# Mutating a minibinder against a Veillonella LysR family transcriptional regulator substrate-binding protein

Target sequence: MHQRVKKIFLRSEPICLVTSKHCNCNRLASIPQIRYTTDPSLYAIMDTWWEQNYTTPPNSGLYLDTMETCRRFIQKNLGWSILPYTGLEYFADDIRIEPLYWNDGIAIERETNLYYHPHKPQRKAVQAFIDYVQQHI

Starting binder: DVERELDEAAAKPNFEGDDEDLAQFKRMLRRARRRKKRAGKSGLTVDDLVAVFSDFVKLNPSYEGLVVIASQ

A model of the two together, with the target as the first chain:
């Protein structure tokens, strides 16, 4: 018997170019790129998008441990980055948020999913959450 | 109401500590709702619920291997 993990879609969110509103930036390649620890798929998005839009490497700026720190550094005009939309709306007064597209015009998005084993007993909180999201998403 | 719907979905505990765990998740939701209200926003969205539940799972290591929340 093949035990399959069940996947539940939770959300899809735009991937965005994020710069400071206080940045006097005419050319993105001259401004430090901030990178942060994340999954390989987001790194691939960053690298592929850059390659589709530029012929030189980005200005290698800072490497940070979290997206939260990255957002705060951009807020302080210390560089730009590519980030998922979640969390950016709370900084809107200080940052510029631009959804990204591939060169064929398709929006770049990141899907978040929940995975669980449906045939095993579930903890009460897990089952309640799953039932709720399946009713409202 | 999210808390009432969660209670209705979780009518029977399966494990020791299930009621306490659900209560913890609900407290985290109330805290998130208060933070949004102080920021001039109203109502928890599904996205807020997802973020809170993700944090809840991280705070409870016994849930590792039972449920995974991942992005791609």
């Amino acid at each position: 018997m093949h035990q399959r993990v069940k996947k539940i879609f939770l959300r899809s969110e735009p991937i965005c170019l994020v710069t400071s509103k206080h940045c006097n930036c005419n050319r993105l390649a001259s401004i430090p790129q901030i990178r942060y620890t994340t999954d390989p798929s987001l790194y691939a998005i960053m690298d592929t998008w850059w390659e589709q839009n530029y012929t030189t490497p980005p200005n290698s700026g800072l490497y940070l441990d979290t997206m939260e720190t990255c957002r705060r550094f951009i807020q302080k005009n210390l560089g730009w980055s590519i980030l998922p939309y979640t969390g950016l709306e709370y900084f809107a007064d200080d940052i510029r948020i631009e959804p990204l597209y591939w060169n064929d015009g398709i929006a770049i998005e990141r899907e978040t999913n929940l995975y669980y084993h449906p045939h095993k007993p579930q903890r009460k909180a897990v089952q309640a959450f799953i039932d709720y999201v399946q009713q409202h998403i | 109401d999210v808390e009432r719907e969660l209670d209705e979905a979780a009518a029977k505990p399966n494990f020791e500590g299930d009621d306490e765990d659900l209560a913890q998740f609900k407290r985290m939701l109330r805290r998130a709702r208060r933070r949004k209200k102080r920021a001039g926003k109203s109502g928890l969205t599904v996205d807020d619920l997802v973020a809170v539940f993700s944090d809840f799972v991280k705070l409870n290591p016994s849930y590792e291997g039972l449920v995974v929340i991942a992005s791609q």

All structures were modeled, and every effect on binding is a prediction drawn from them, not a measurement.

## Step 1: V2I/F25Y

V2I/F25Y left predicted binding essentially unchanged. In the binder's first helix, Ile2 lay against target Tyr132 as valine had. In the second, Tyr25 only grazed target Phe129, like the phenylalanine before it. Neither larger side chain found a new partner, and the starting design remained the baseline.

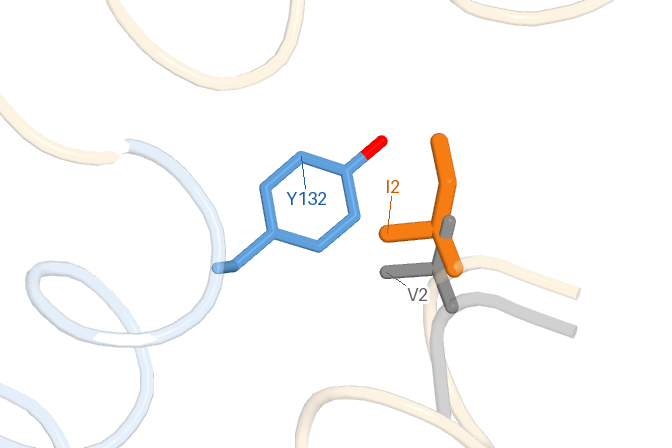
V2I beside target Tyr132, with the old side chain in gray, the new one in orange and target residues in blue. Throughout, dashed lines are the polar contacts of just the one model drawn; some don't hold up in repeat predictions, and the text doesn't count them.

## Step 2: V50I/A70V

Versus the baseline, V50I/A70V was predicted to bind better. Ile50, in the binder's third helix, kept valine's contact with target Leu10 and also reached Phe129. Val70, in the binder's strand, preserved the backbone hydrogen bond to target Asn113 and the packing on Tyr115. Either may have buried more nonpolar surface, and both were carried forward.

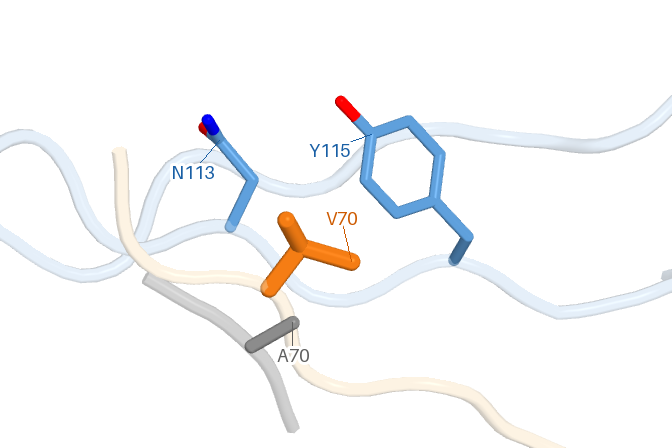
A70V with target Asn113 and Tyr115.

## Step 3: F56M/V70A

With F56M/V70A, binding was expected to stay about level with the baseline. Met56, in the third helix, largely withdrew from target Ala125, and Ala70 lost its packing on target Tyr115. New contacts from binder Phe53 to Ala125 and binder Ser62 to target Arg123 may have compensated. Neither mutation was kept.

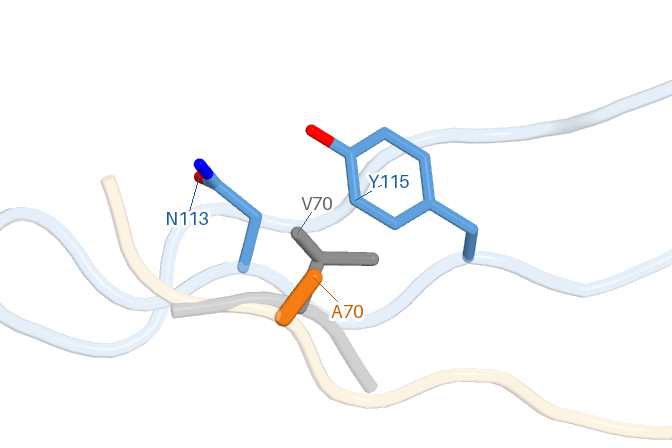
V70A with target Asn113 and Tyr115.

## Step 4: I50M/S71W

I50M/S71W raised the predicted affinity and became the baseline. Met50 touched target Leu10 but no longer Phe129. Trp71 retained serine's contact with target Arg110 and hydrogen bond to Thr112, adding packing on Asp39 and Thr112 and a backbone hydrogen bond to Ser41. The binder's first helix also traded contacts around target Tyr132 for Tyr115, so the gain had several possible sources.

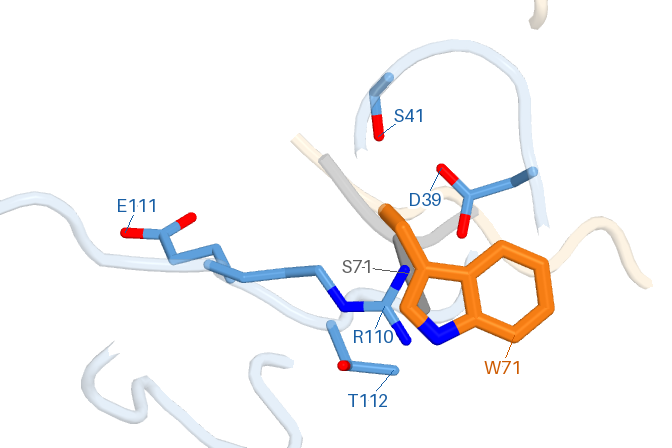
S71W with target Asp39, Ser41, Arg110, Glu111 and Thr112.

## Step 5: F15Y/V46R

F15Y/V46R made for a worse binder in the model and was discarded. Loop residue Tyr15 stayed on target Arg123 but left Pro121, and binder Asn14 lost its backbone hydrogen bond to Arg123. In the third helix, Arg46 kept valine's contact with target His136 and hydrogen-bonded to the Leu10 backbone. That bond may not have repaid the cost of placing a charge beside leucine.

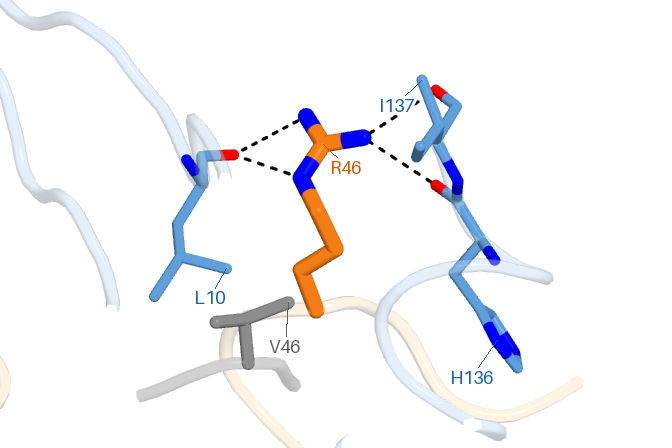
V46R with target Leu10, His136 and Ile137.

## Step 6: N14A/V46K

The models suggested that N14A/V46K would compromise binding, and it was not retained. Ala14 lost asparagine's backbone hydrogen bond to target Arg123, and binder Asp18 lost its salt bridge there. Lys46, like arginine, reached the backbone of target Leu10. Two setbacks with a positive residue at position 46 implicated the charge, although each included a loop mutation.

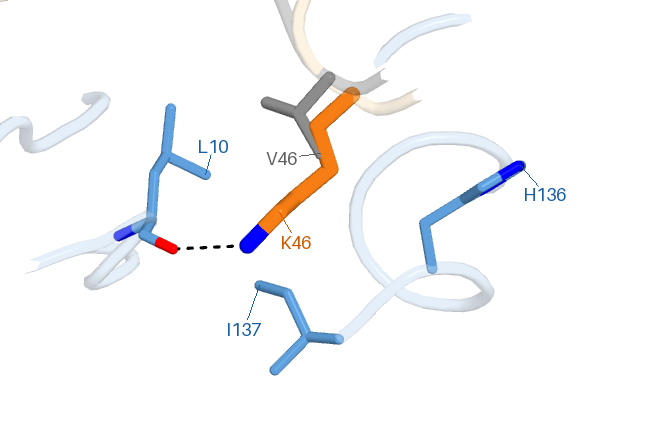
V46K with target Leu10, His136 and Ile137.

## Step 7: N14H/K26R

N14H/K26R had little effect on predicted binding, and the baseline stood. His14 also gave up the hydrogen bond to target Arg123, while Arg26, in the second helix, skimmed target Tyr132 as lysine had. The loop bond thus seemed dispensable, making Lys46 the likelier liability in step 6.

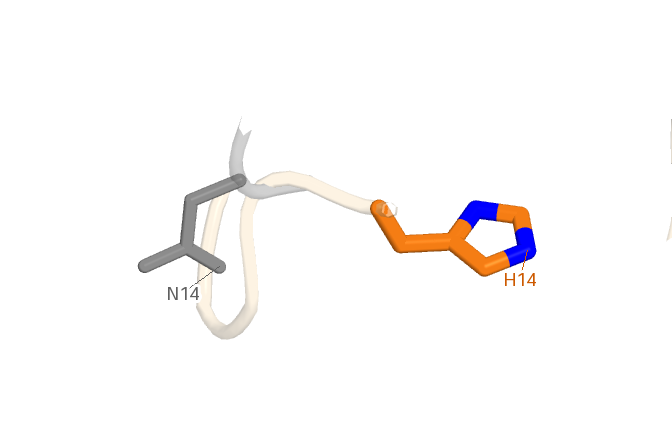
N14H, with the old binder laid onto the new pose and no target residue close enough to draw.

## Step 8: L22W/F53R

Compared with the baseline, L22W/F53R was predicted to bind far worse and was dropped. Trp22, in the second helix, added target Ala128 to leucine's contact with Lys124. Arg53, in the third, remained on target Phe129 but lost phenylalanine's contact with Val126. Burying a charge on this hydrophobic patch was probably costly, though the bulky tryptophan may have contributed.

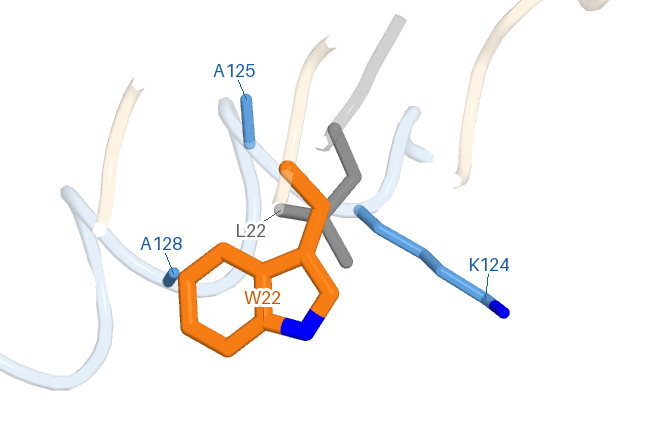
L22W with target Lys124, Ala125 and Ala128.

## Step 9: D47Y/F53M

For D47Y/F53M, binding was expected to decrease, so the baseline was kept. In the third helix, Tyr47 replaced aspartate's salt bridge to target Arg11 with simple packing. Met53 touched target Phe129 but not Val126, suggesting that even a nonpolar chain could not cover the same surface as the ring.

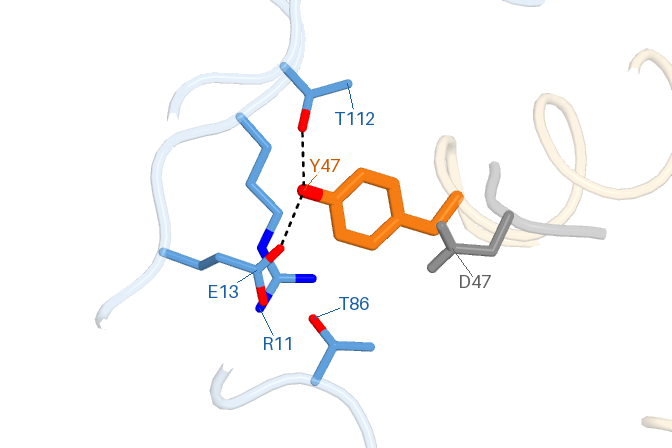
D47Y with target Arg11, Glu13, Thr86 and Thr112.

## Step 10: V2R/D7N

V2R/D7N neither raised nor lowered the modeled affinity appreciably and was not adopted. Arg2 lost valine's packing on target Tyr115, and Asn7 lost aspartate's salt bridge to target Arg4 and hydrogen bond to His117. Binder Leu6 also shed contacts, implying that the first helix contributed little.

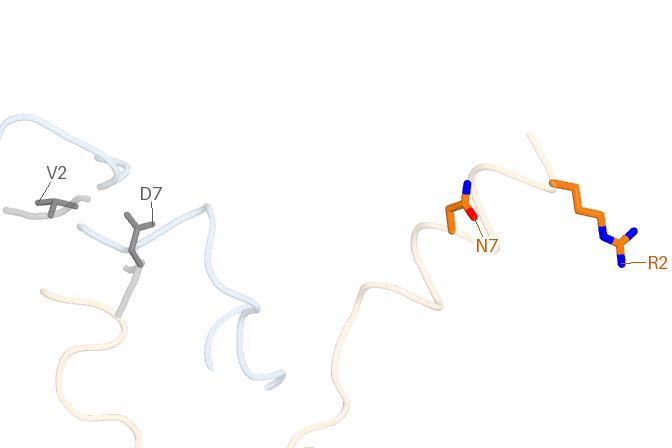
D7N and V2R, with the old binder laid onto the new pose and no target residue close enough to draw.

## Step 11: D21W/W71Y

D21W/W71Y yielded a far worse predicted binder and was set aside. In the baseline, Asp21 of the second helix formed a salt bridge with target Arg123, and Trp71 lay against target Asp39, Arg110 and Thr112. The variant could not be placed reliably on the target, leaving no contacts to explain the loss.

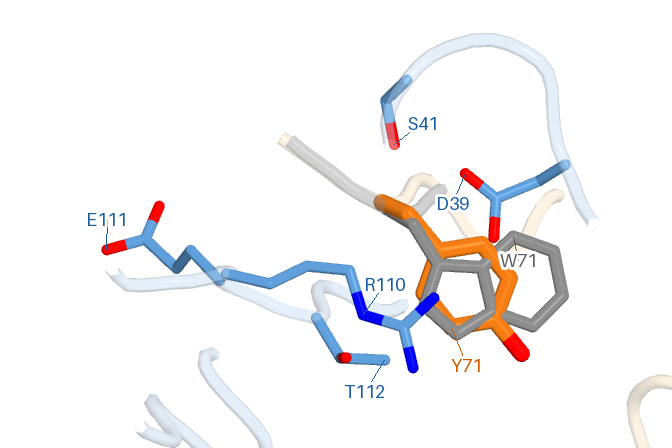
W71Y with target Asp39, Ser41, Arg110, Glu111 and Thr112.

## Step 12: E3D/D47Y

Introducing E3D/D47Y would probably impair binding, according to the models, and the baseline was retained. The shorter Asp3 lost glutamate's salt bridge to target Arg4 and contact with Val5. Tyr47 now hydrogen-bonded to target Arg11 and Thr112 but could not pair charges. Together with step 9, this suggested that Arg11 preferred an acidic partner.

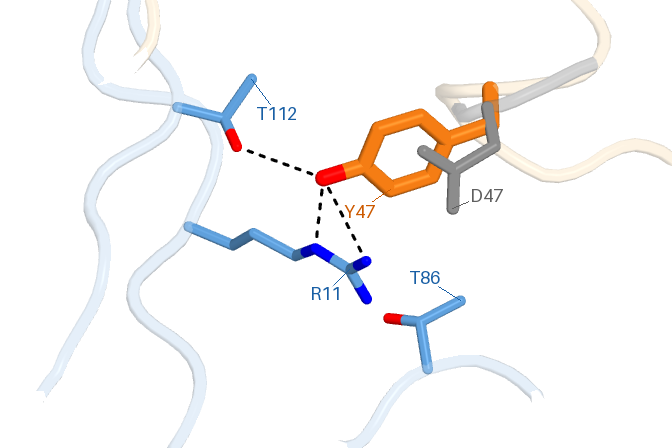
D47Y with target Arg11, Thr86 and Thr112.

## Step 13: L49T/M50I/F53K

L49T/M50I/F53K sharply weakened predicted binding and was discarded. These third-helix positions had covered target Tyr132, Val133 and His136 (Leu49), Leu10 (Met50), and Val126 and Phe129 (Phe53). No dependable binding mode emerged. Since Ile50 had been tolerated earlier, the polar threonine and charged lysine on this hydrophobic face were the likelier causes.

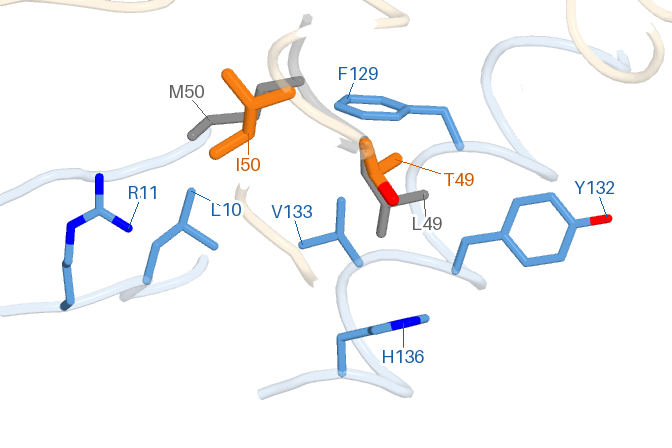
L49T and M50I, with the variant laid onto the earlier design's pose, beside target Leu10, Arg11, Phe129, Tyr132, Val133 and His136.

## Step 14: D7N/Y63A/V70E

Relative to the baseline, D7N/Y63A/V70E bound worse in the prediction and was not kept. Asn7 lost the salt bridge to target Arg4, while Glu70 preserved valine's contacts with target Asn113 and Tyr115. Loop residue Ala63 gave up tyrosine's hydrogen bond to target Arg123 and most of its packing on Arg123, Ala125 and Val126. Removing that ring was the most plausible cause, though it was not isolated.

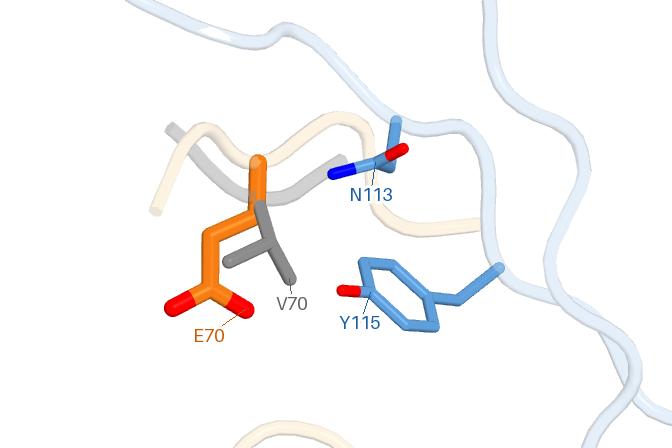
V70E with target Asn113 and Tyr115.

## Step 15: F25I/M50I

With F25I/M50I, binding was expected to fall steeply, and the baseline stood. Phe25 had by now settled across target Ala128, Phe129 and Tyr132, whereas Ile25 only brushed Ala125. Ile50 contacted target Leu10 and Arg11, and the binder shifted on the target. Branched isoleucine may have fitted position 25 poorly.

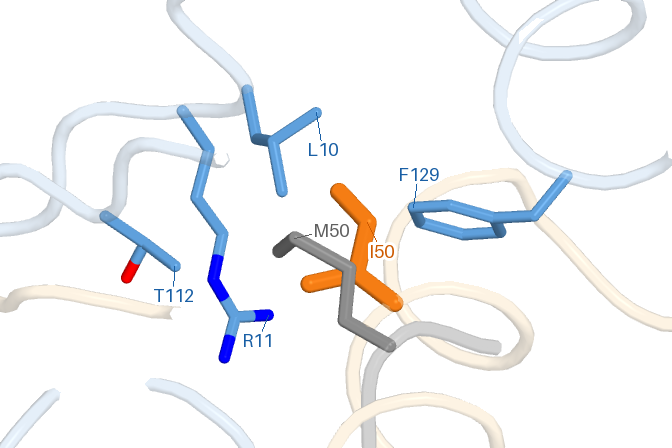
M50I, with the old binder laid onto the new pose, beside target Leu10, Arg11, Thr112 and Phe129.

## Step 16: D21H/S62L/V68I

D21H/S62L/V68I left the computed affinity about the same and was not carried forward. His21 and loop residue Leu62 gave up a salt bridge and a hydrogen bond, respectively, to target Arg123, which formed new bonds with binder Asn14 and Phe15. In the strand, Ile68 maintained backbone pairing with target Tyr115. The polar partners of Arg123 appeared interchangeable.

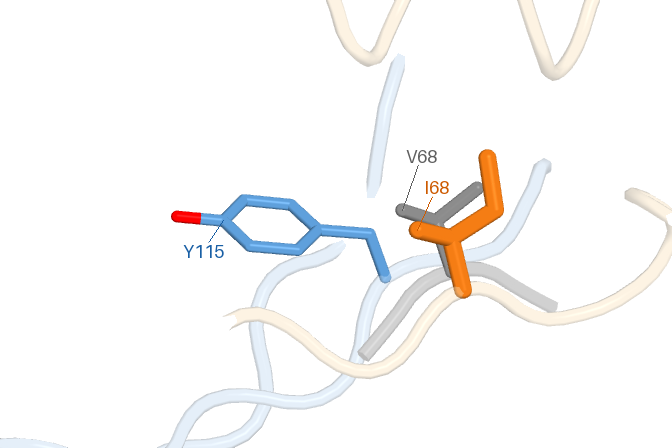
V68I with target Tyr115.

## Step 17: F25A/V70T

F25A/V70T made for a weaker predicted binder and was dropped. Ala25 touched target Phe129 but no longer Ala128 or Tyr132, while Thr70 reproduced valine's contacts with target Asn113 and Tyr115. Binder Leu29, Val52 and Phe56 closed in on Phe129, apparently without making up for the missing ring.

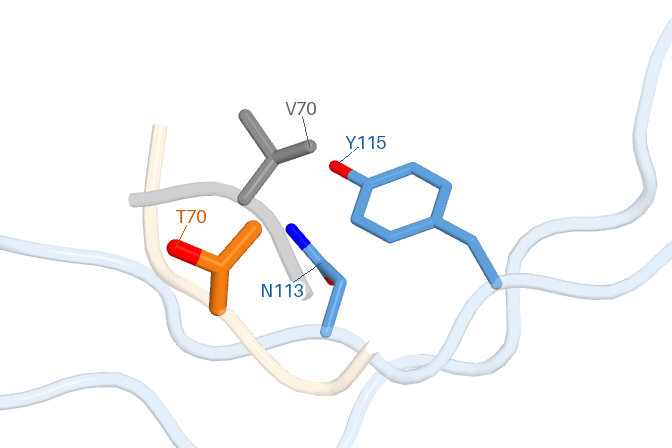
V70T with target Asn113 and Tyr115.

## Step 18: E3R/L66Q/W71S

The models indicated that E3R/L66Q/W71S would improve binding, and it became the baseline. Arg3 exchanged glutamate's contacts with target Arg4 and Val5 for packing and a hydrogen bond to His2. Loop residue Gln66 stayed on target Val126 but left Arg123. Ser71 lost target Asp39 and Ser41 while holding Arg110 and Thr112, so tryptophan was not required. Binder Ile69 gained packing on target Leu114 and Phe129, perhaps reflecting a better-seated strand.

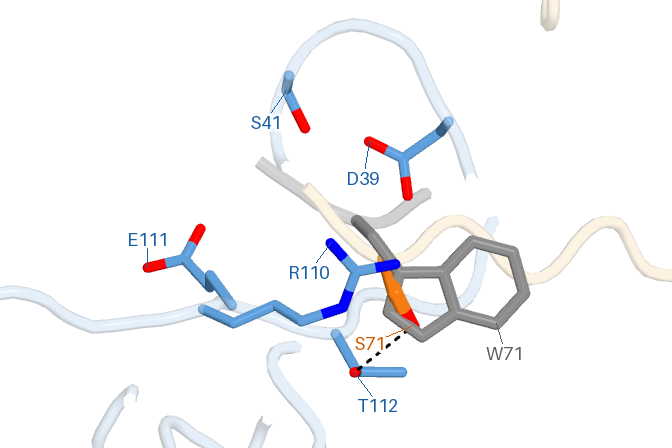
W71S with target Asp39, Ser41, Arg110, Glu111 and Thr112.

## Step 19: F25M/D47E

F25M/D47E strengthened predicted binding, and both mutations were kept. Met25 stayed on target Phe129 and exchanged Ala128 and Tyr132 for Ala125, while Glu47 conserved the salt bridge to target Arg11. Binder Leu44, Val46 and Leu49 gained contacts with target Tyr132, Arg11 and Phe129, respectively. The longer acid or the flexible methionine may have let the third helix settle more closely.

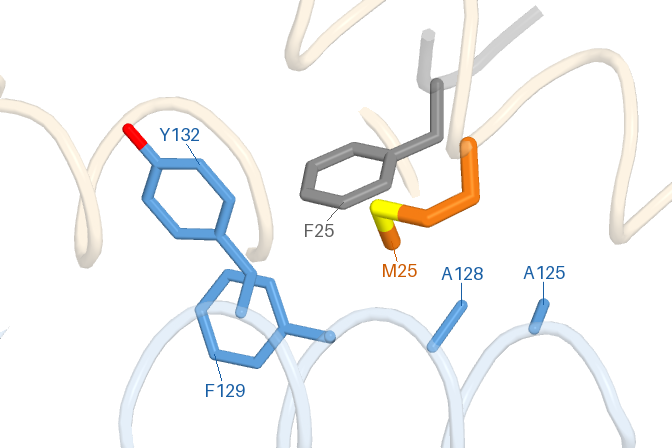
F25M with target Ala125, Ala128, Phe129 and Tyr132.

## Final design and the target's preferences

The step 19 variant was the best overall. It carried E3R/F25M/D47E/V50M/L66Q/A70V relative to the start and was predicted to bind far better, with a confidently modeled interface.

Final binder: DVRRELDEAAAKPNFEGDDEDLAQMKRMLRRARRRKKRAGKSGLTVEDLMAVFSDFVKLNPSYEGQVVIVSQ

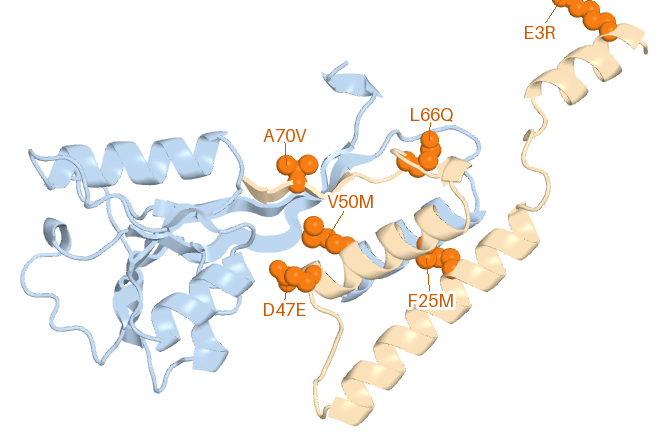
The final complex, with the target in pale blue, the binder in pale orange and side chains that differ from the start as orange spheres.

The predictions favored hydrophobic cover for the target helix bearing Ala125, Val126, Phe129 and Tyr132. On the binder, this meant Leu49, Phe53, Tyr63 and a long or aromatic side chain at position 25. They also favored an acid at binder position 47, facing target Arg11, and a nonpolar residue at position 46, beside target Leu10. Binder residues 68, 70 and 72 paired with target Tyr115, Asn113 and Glu111 through the backbone, a pairing that survived varied side chains at 68 and 70. Serine sufficed at 71.

Changes to avoid, all inferred from combined mutations, were a positive charge at binder position 46 or 53, loss of the ring at 53 or 63, tyrosine at 47, and alanine or isoleucine at 25. The binder's first helix and individual polar bonds to target Arg123 appeared to offer the most freedom.